# Fitting an antibody Fv to a loop-rich glyoxalase surface

This site on a glyoxalase from unclassified Paracoccaceae posed a mixed chemical problem. Its loops and neighboring helices presented nonpolar side chains among carboxylates and backbone groups, so a binder had to cover the former without stranding the latter away from water or a polar partner.

Target sequence: MRLDHIQLAIPQDSEDTCREFWVHCLQFKEIEKPENLKLRGGAWFHKEAVEIHLGVETPFFAAKKAHPGIAVKDIHALAGHLEQQGFSVIWDTALPDRDRFFTTDPVGNRIEFLGDT

Starting Fv: VH: EVQLQESGPSLVKPSQTLSLTCSVTGDSSKFYEWSWIRKFPGNKLEYMGYIYFIGITGYHPSLKSRISITRDTSKNQHYLQLSSVTTEDTATYYCANFPLYYWGEGTLVTVSA VL: DIVLTQSPATLSVTPGDSVSLSCRASQSIKFALHWYQQKSHESPRLLIKYASELESGIPSRFSGSGSGTDFTLSINSVETEDFGMYFCQQKVGELWTFGGGTKLEIK

Predicted starting complex, target first:
């Protein structure tokens, strides 16, 4: 088995705001949704082995605990880039063998980034 | 570039609410989180809390019962309210962007009868 | 709470001297430490991020070192514009804390 994608909930009409994070900051590529799903709103993004789907949920409530964990090659460069773009970076020391930080996407979803070991 | 400026009363009486405004000018379109920091007499700095652009806030635990950080995106402003002040709240108050790259000039607030 | 202890509280030097300022954390913060300078009547300015990364536009006479609990800010050949307050700040979790500061003053 392999992970195919992760879906995150977003509020109605927030796709452009989310593109600032996923496309402009993180340099994900937006991929075309199947035509029959385009009317639901949302957006799909891909970078390397990671595929993220944003799905509109009404009413919207960001999960407090559930989040994706994304491994990156240069976690320090990514953190610096996110900070320079004004996004949250909250470092954590709970994993002695790995560096990691949490960020929040533009609509309140928690995202975890981890360095490679 | 982003410029921040604090404004509000320089003198507040004990038990009242301290209210400050942070006005942001310049290109703030890429900054999603704003913070308040204060500097006490004796040069001690305290991170007070933040507001994320969708209204999520985080506060220093010692202030949680008294602090409120809010914003008005149409005015490009962020607000600090600190209730039930005492003379120990006398400090210079700064607003800043996350992660504290750009700071306002600071405003001294004295709490005195 | 993570407590940052800076030493010395005051350091009196002559321009041209080289100095080191200490910041000690009450528990490991790995590399998540920043250094700020605050001159009289100015806002704080970021000097060093993540213990050792020099911020753009900061003179190369400033450098940072250390990890875990023990960190050092070094100024090689202090210039007259360097006098002022120096603060360390840790960035672990949501409760960020500052050190008490070191005042760098002219002898």
């Amino acid at each position: 088995m392999r992970l195919d994608h992760i879906q995150l909930a977003i509020p109605q009409d927030s796709e452009d705001t989310c593109r600032e994070f996923w496309v402009h900051c993180l340099q994900f590529k937006e991929i075309e949704k199947p035509e029959n799903l385009k009317l639901r709103g949302g957006a799909w993004f891909h970078k390397e082995a990671v595929e993220i789907h944003l799905g509109v949920e009404t009413p919207f409530f960001a999960a407090k605990k559930a989040h994706p964990g994304i491994a990156v090659k240069d976690i320090h460069a990514l953190a610096g880039h996110l900070e320079q773009q004004g996004f949250s970076v909250i470092w954590d020391t709970a994993l002695p063998d790995r560096d990691r930080f949490f960020t929040t996407d533009p609509v309140g979803n928690r995202i975890e980034f981890l360095g490679d070991t | 570039e982003v410029q921040l400026q604090e404004s509000g009363p320089s003198l507040v009486k004990p038990s009242q609410t301290l209210s400050l405004t942070c006005s942001v000018t310049g290109d703030s379109s890429k900054f999603y989180e704003w913070s308040w920091i204060r500097k006490f007499p004796g040069n001690k700095l305290e991170y007070m809390g933040y507001i994320y652009f969708i209204g999520i806030t985080g506060y220093h635990p010692s202030l949680k019962s008294r602090i409120s950080i809010t914003r008005d995106t149409s005015k490009n402003q962020h607000y600090l309210q600190l209730s039930s002040v005492t003379t120990e709240d006398t400090a210079t108050y700064y607003c800043a962007n996350f992660p504290l790259y750009y700071w306002g000039e600071g405003t001294l607030v004295t709490v005195s009868a | 709470d993570i407590v940052l202890t800076q030493s010395p509280a005051t350091l009196s030097v002559t321009p041209g001297d080289s100095v080191s300022l200490s910041c000690r954390a009450s528990q490991s913060i790995k590399f998540a430490l920043h250094w700020y300078q605050q001159k009289s009547h100015e806002s704080p300015r970021l000097l060093i991020k993540y213990a050792s990364e020099l911020e753009s536009g900061i003179p190369s006479r400033f450098s940072g070192s250390g990890s875990g609990t023990d960190f050092t800010l070094s100024i090689n050949s202090v210039e007259t514009e360097d006098f002022g307050m120096y603060f360390c700040q840790q960035k672990v979790g949501e409760l960020w804390t500052f050190g008490g500061g070191t005042k760098l003053e002219i002898k």

All structures and binding effects were computed, and none was tested experimentally. Numbering is sequential along each chain. Each round was compared with the reference, the best design up to that point, and changes were carried forward only where stated.

## Round 1: heavy-chain I54L

Heavy-chain I54L was predicted to be tolerated. In CDR-H2, isoleucine had rested against target P106 and V107, whereas leucine kept only V107. Elsewhere, light-chain A32 gained contact with target W91. Either aliphatic shape apparently served.

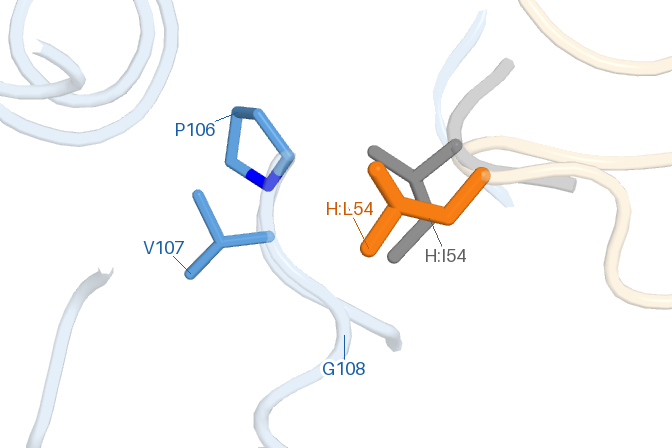
Heavy-chain I54L with target P106, V107 and G108, showing the old side chain in gray, the new in orange and target residues in blue. Throughout, dashed lines are the polar contacts of just the one model drawn; the text follows the consensus of the predictions, so the two can differ.

## Round 2: light-chain F31A

Light-chain F31A scored far below the reference. The CDR-L1 ring had lain against target H76, W91 and D99, and without it the complex could not be modeled reliably. A methyl group probably could not replace that broad surface.

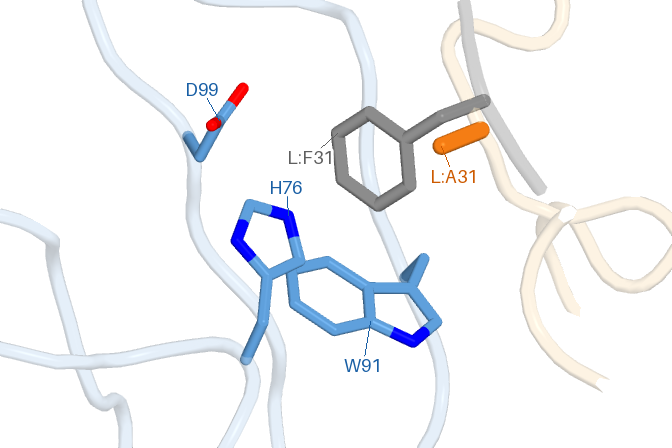
Light-chain F31A with target H76, W91 and D99.

## Round 3: light-chain K30N/K91L

Light-chain K30N/K91L was predicted to be severely damaging. In CDR-L1, K30 had touched target T93, hydrogen-bonded to the L95 and R98 backbone and formed a salt bridge with D99. In CDR-L3, K91 had paired with target E83. No dependable binding geometry emerged. Lost charge pairing was a plausible cause, but neither change could be blamed alone.

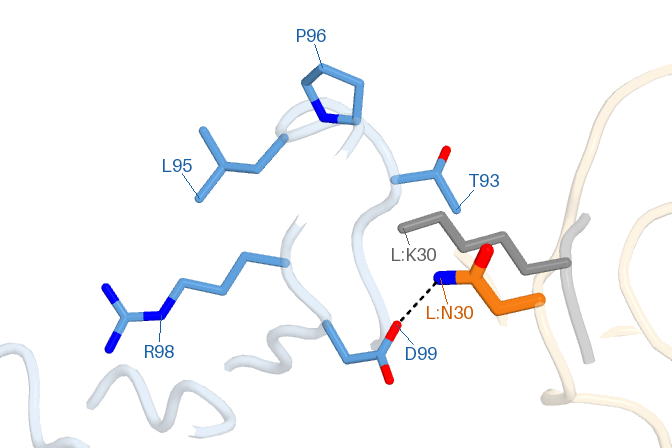
Light-chain K30N with target T93, L95, P96, R98 and D99.

## Round 4: light-chain A32L

Light-chain A32L was predicted to boost binding and became the reference. Alanine at this CDR-L1 position had made no consistent contact, while leucine reached target W91, probably burying more of the indole. Light-chain Y50 lost its packing against target E83 but retained the hydrogen bond.

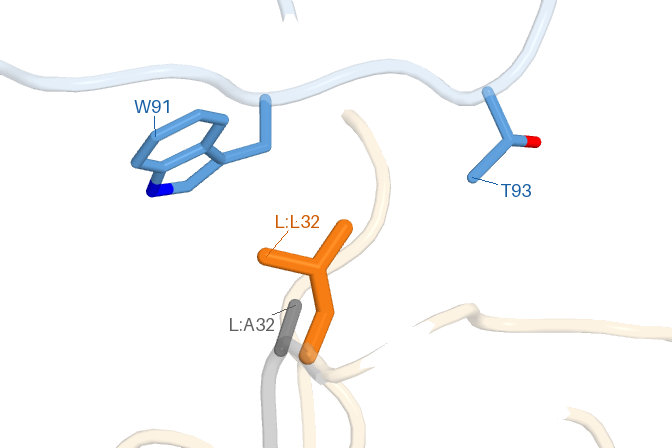
Light-chain A32L with target W91 and T93.

## Round 5: light-chain Y50F

With light-chain Y50F, the design scored below the reference. The CDR-L2 ring still met target W91, but removing the hydroxyl erased hydrogen bonds to target E83 and W91. This likely left the carboxylate and indole NH less well satisfied.

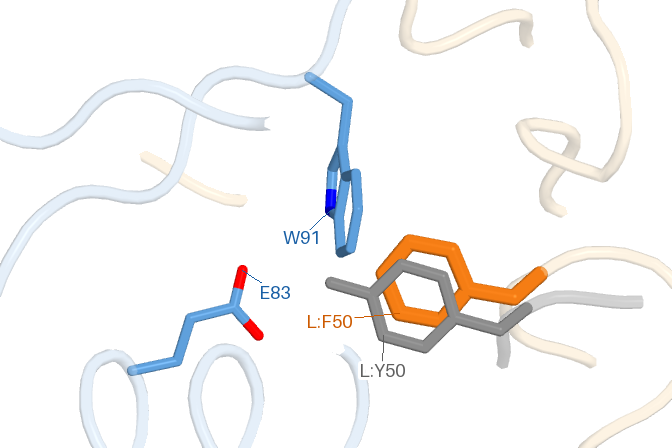
Light-chain Y50F with target E83 and W91.

## Round 6: light-chain S28G

Light-chain S28G scored level with the reference. Serine and glycine both merely grazed target T93, suggesting that this CDR-L1 side chain contributed little.

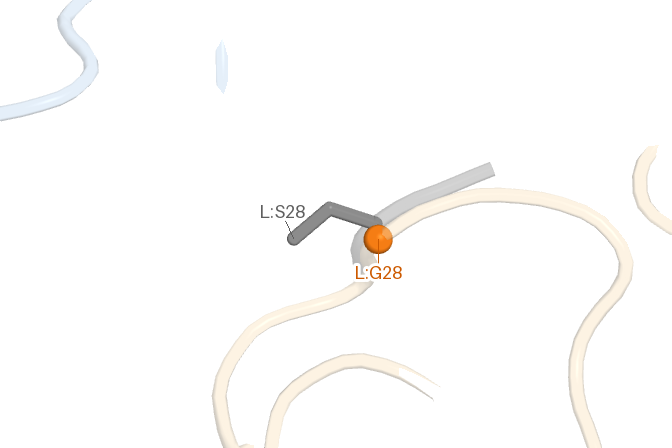
Light-chain S28G, with no target residue near enough to draw.

## Round 7: heavy-chain F31Y

Heavy-chain F31Y was predicted to be tolerated. The CDR-H1 phenylalanine had contacted target T17, E20, F87 and P106. Tyrosine lay against E20, G86 and F87 and hydrogen-bonded to E20, perhaps offsetting the contacts it gave up.

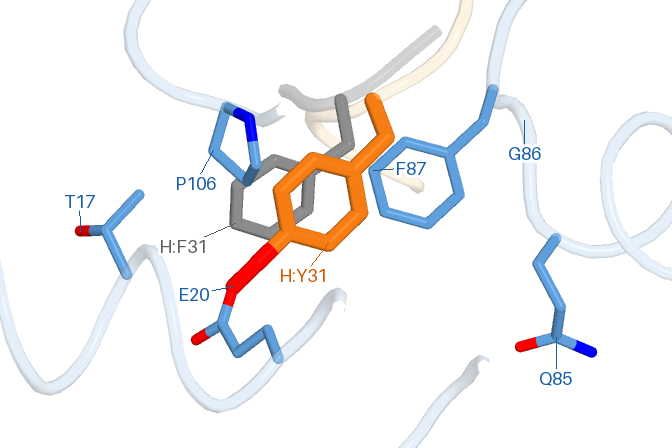
Heavy-chain F31Y with target T17, E20, G86, F87 and P106.

## Round 8: heavy-chain Y32R/E33A

Heavy-chain Y32R/E33A scored above the reference, and both CDR-H1 changes were kept. Arginine sat against target G86 as tyrosine had, while alanine lost glutamate's faint contact with target G86 and S88. These contacts did not explain the gain. A more positive loop may have suited the acidic surroundings, though the contributions were not separated.

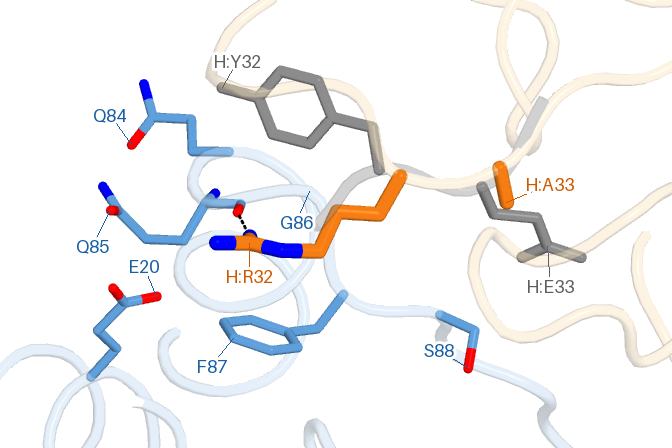
Heavy-chain Y32R/E33A with target E20 and Q84 through S88.

## Round 9: heavy-chain R32K/P99V

Heavy-chain R32K/P99V was predicted to diminish binding. Lysine contacted target F87 as well as G86, and valine in CDR-H3 met target E83 more fully than proline had. Heavy-chain I54 gained packing against target P106 and V107, while heavy-chain Y101 lost its packing against target E83. That loss, or the removal of proline's backbone restraint, may have mattered, but the cause remained unresolved.

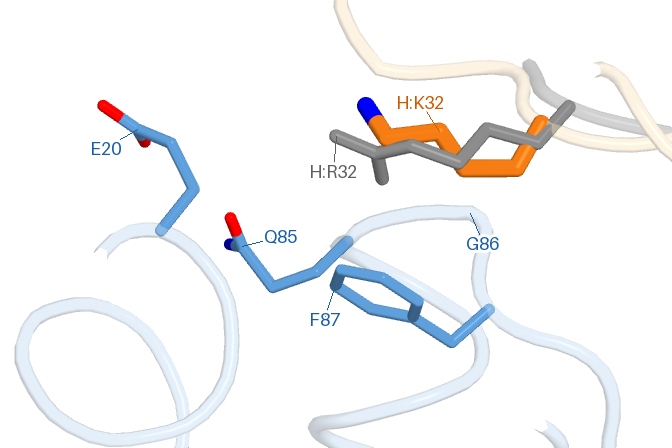
Heavy-chain R32K with target E20, Q85, G86 and F87.

## Round 10: heavy-chain I54S

Heavy-chain I54S was predicted to be damaging. Isoleucine had only brushed target T104, P106, V107 and G108, and serine settled against V107. Since leucine had made that same contact without penalty, nonpolar bulk seemed more relevant than the contact itself.

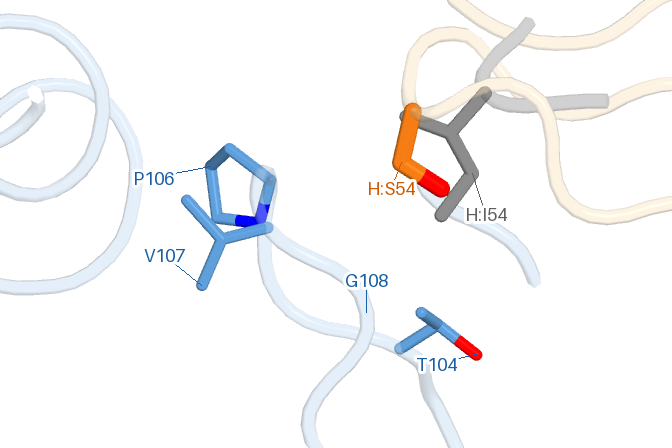
Heavy-chain I54S with target T104, P106, V107 and G108.

## Round 11: heavy-chain Y50N

Heavy-chain Y50N left predicted binding about unchanged. Neither residue at this CDR-H2 position engaged the target consistently. Nearby heavy-chain Y52 picked up target I90, without evident benefit.

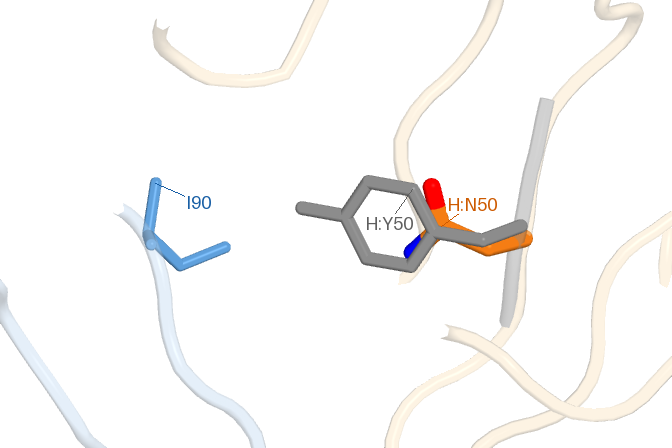
Heavy-chain Y50N with target I90.

## Round 12: light-chain K91A

Light-chain K91A was predicted to be advantageous and was carried forward. By then the lysine no longer showed its initial salt bridge to target E83 and, like alanine, only skimmed target W91. Heavy-chain R32 gained a backbone hydrogen bond with target G86, and light-chain K30 lost contact with target P96. Removing an unpaired charge may have lowered the cost of shedding water.

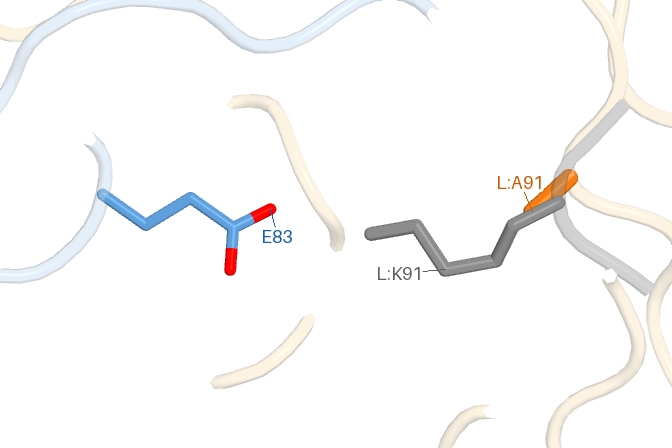
Light-chain K91A with target E83.

## Round 13: heavy-chain R32A

Heavy-chain R32A scored far below the reference. Alanine preserved the backbone hydrogen bond to target G86 but not the packing, and heavy-chain S29 lost its bond to the target Q85 backbone. Arginine's side chain therefore appeared important, through its reach, its charge or its support of the loop.

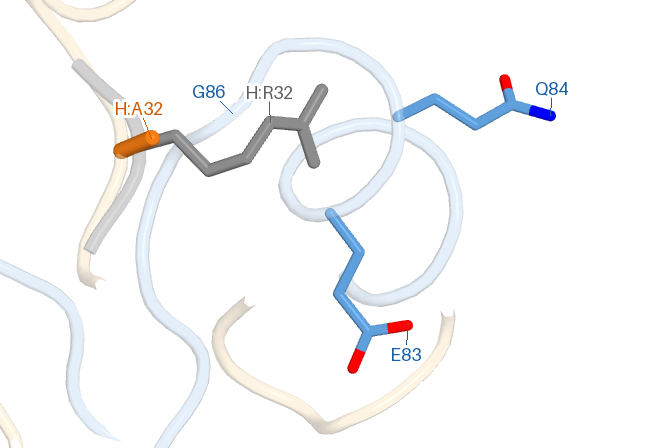
Heavy-chain R32A with target E83, Q84 and G86.

## Round 14: heavy-chain F53Y

Heavy-chain F53Y scored on a par with the reference. The CDR-H2 ring stayed against target P106 and added a hydrogen bond to its backbone. Heavy-chain R32 meanwhile lost its backbone bond to target G86, possibly canceling any benefit.

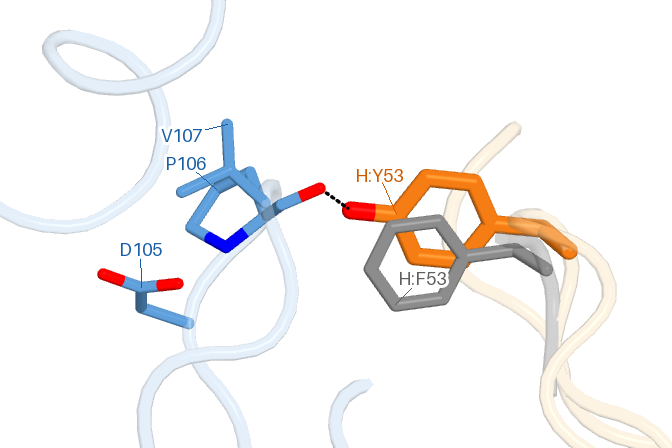
Heavy-chain F53Y with target D105, P106 and V107.

## Round 15: light-chain W96Y

Light-chain W96Y was predicted to be tolerated. Neither aromatic residue made lasting target contact from this CDR-L3 position. Heavy-chain F98 lost its packing against target S88 at no apparent cost.

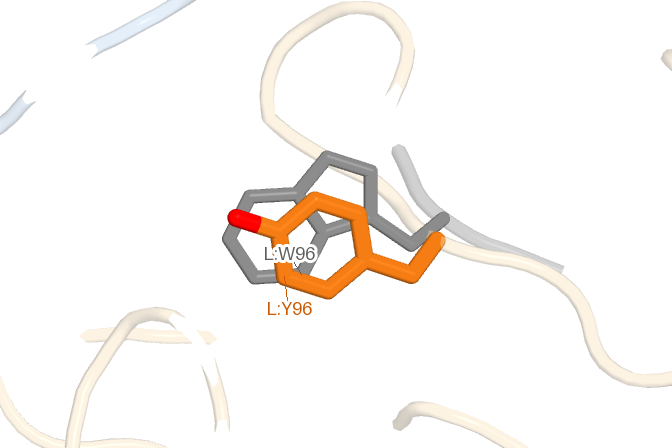
Light-chain W96Y, with no target residue near enough to draw.

## Round 16: heavy-chain S29L

Predicted binding held steady with heavy-chain S29L. Leucine gave up the CDR-H1 serine's hydrogen bond to the target Q85 backbone and found no stable replacement. Loss of that bond alone was thus unlikely to explain round 13.

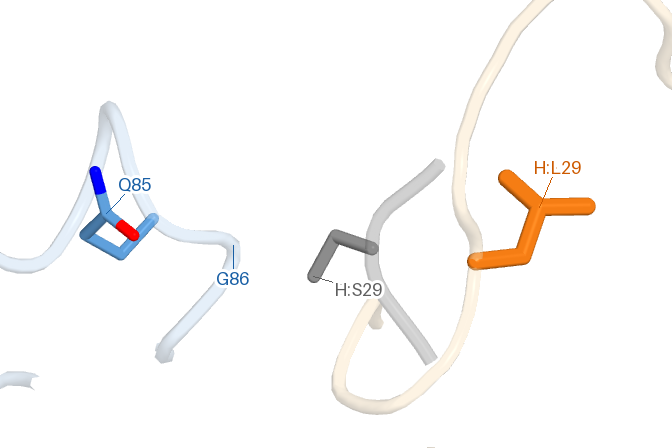
Heavy-chain S29L with target Q85 and G86.

## Round 17: light-chain G93K

Light-chain G93K scored about even with the reference. The backbone hydrogen bond between CDR-L3 and target W91 survived, as such bonds can when side chains change. Lysine also lay against target D92, but formed no salt bridge.

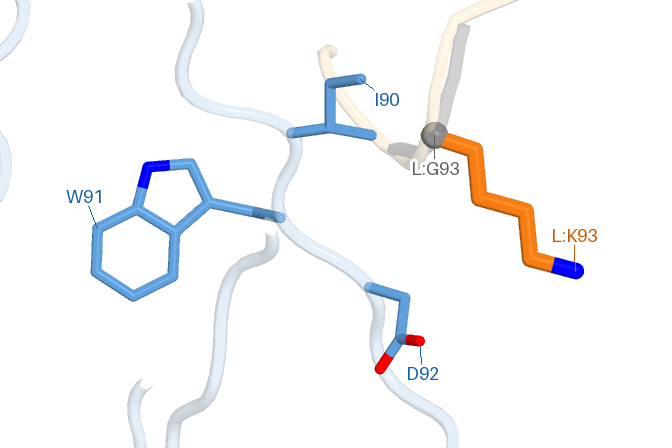
Light-chain G93K with target I90, W91 and D92.

## Round 18: light-chain K30E

Light-chain K30E was predicted to diminish binding sharply. Glutamate still touched target T93, but lost the bonds to the L95 and R98 backbone and placed a negative charge beside D99. Heavy-chain R32 also lost its backbone bond to target G86. A niche suited to an ammonium group probably repelled the carboxylate, which also could not donate hydrogen bonds.

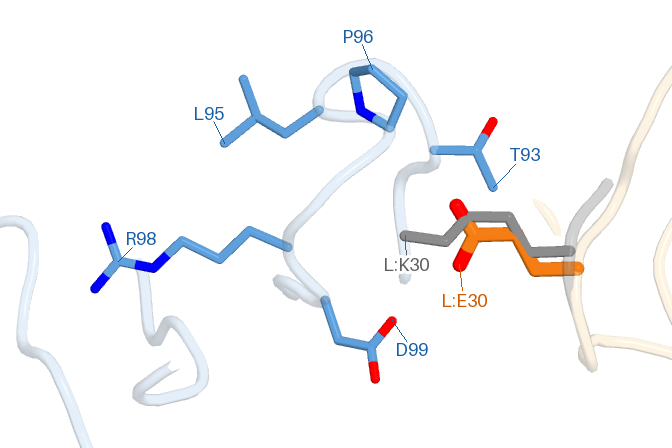
Light-chain K30E with target T93, L95, P96, R98 and D99.

## The resulting design

The best design came from round 12 and scored far above the start, with a confidently predicted interface. It combined heavy-chain Y32R/E33A with light-chain A32L/K91A.

Final Fv: VH: EVQLQESGPSLVKPSQTLSLTCSVTGDSSKFRAWSWIRKFPGNKLEYMGYIYFIGITGYHPSLKSRISITRDTSKNQHYLQLSSVTTEDTATYYCANFPLYYWGEGTLVTVSA VL: DIVLTQSPATLSVTPGDSVSLSCRASQSIKFLLHWYQQKSHESPRLLIKYASELESGIPSRFSGSGSGTDFTLSINSVETEDFGMYFCQQAVGELWTFGGGTKLEIK

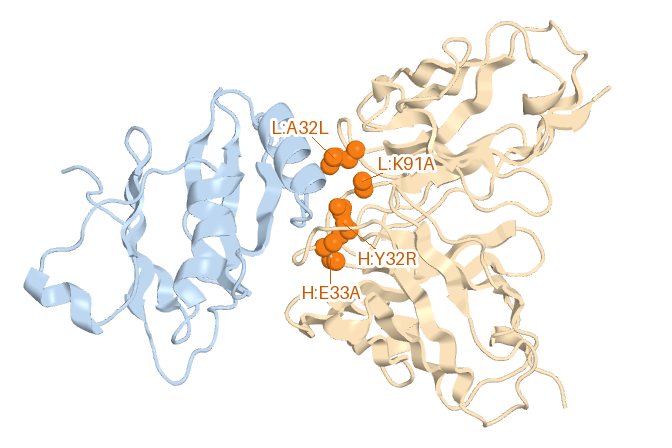
The final complex, with the target in pale blue, the binder in pale orange and side chains that differ from the start as orange spheres.

## What the target asked of a binder

The predictions favored a light chain built around target W91 and D99. That meant a cationic hydrogen-bond donor at light-chain position 30, a broad aromatic ring at 31, leucine-sized nonpolar bulk at 32, and a tyrosine at 50 to link target E83 and W91. Alanine was preferred to an unpaired lysine at light-chain 91.

On the heavy chain, they favored arginine at 32 against target G86, introduced alongside alanine at 33, and an aliphatic residue at 54 near target V107. Phenylalanine and tyrosine both served at heavy-chain 31 and 53, where added hydrogen bonds brought no clear gain.

The models argued against a negative charge beside target D99, alanine at light-chain 31 or heavy-chain 32, loss of the light-chain Y50 hydroxyl, and a small polar residue at heavy-chain 54.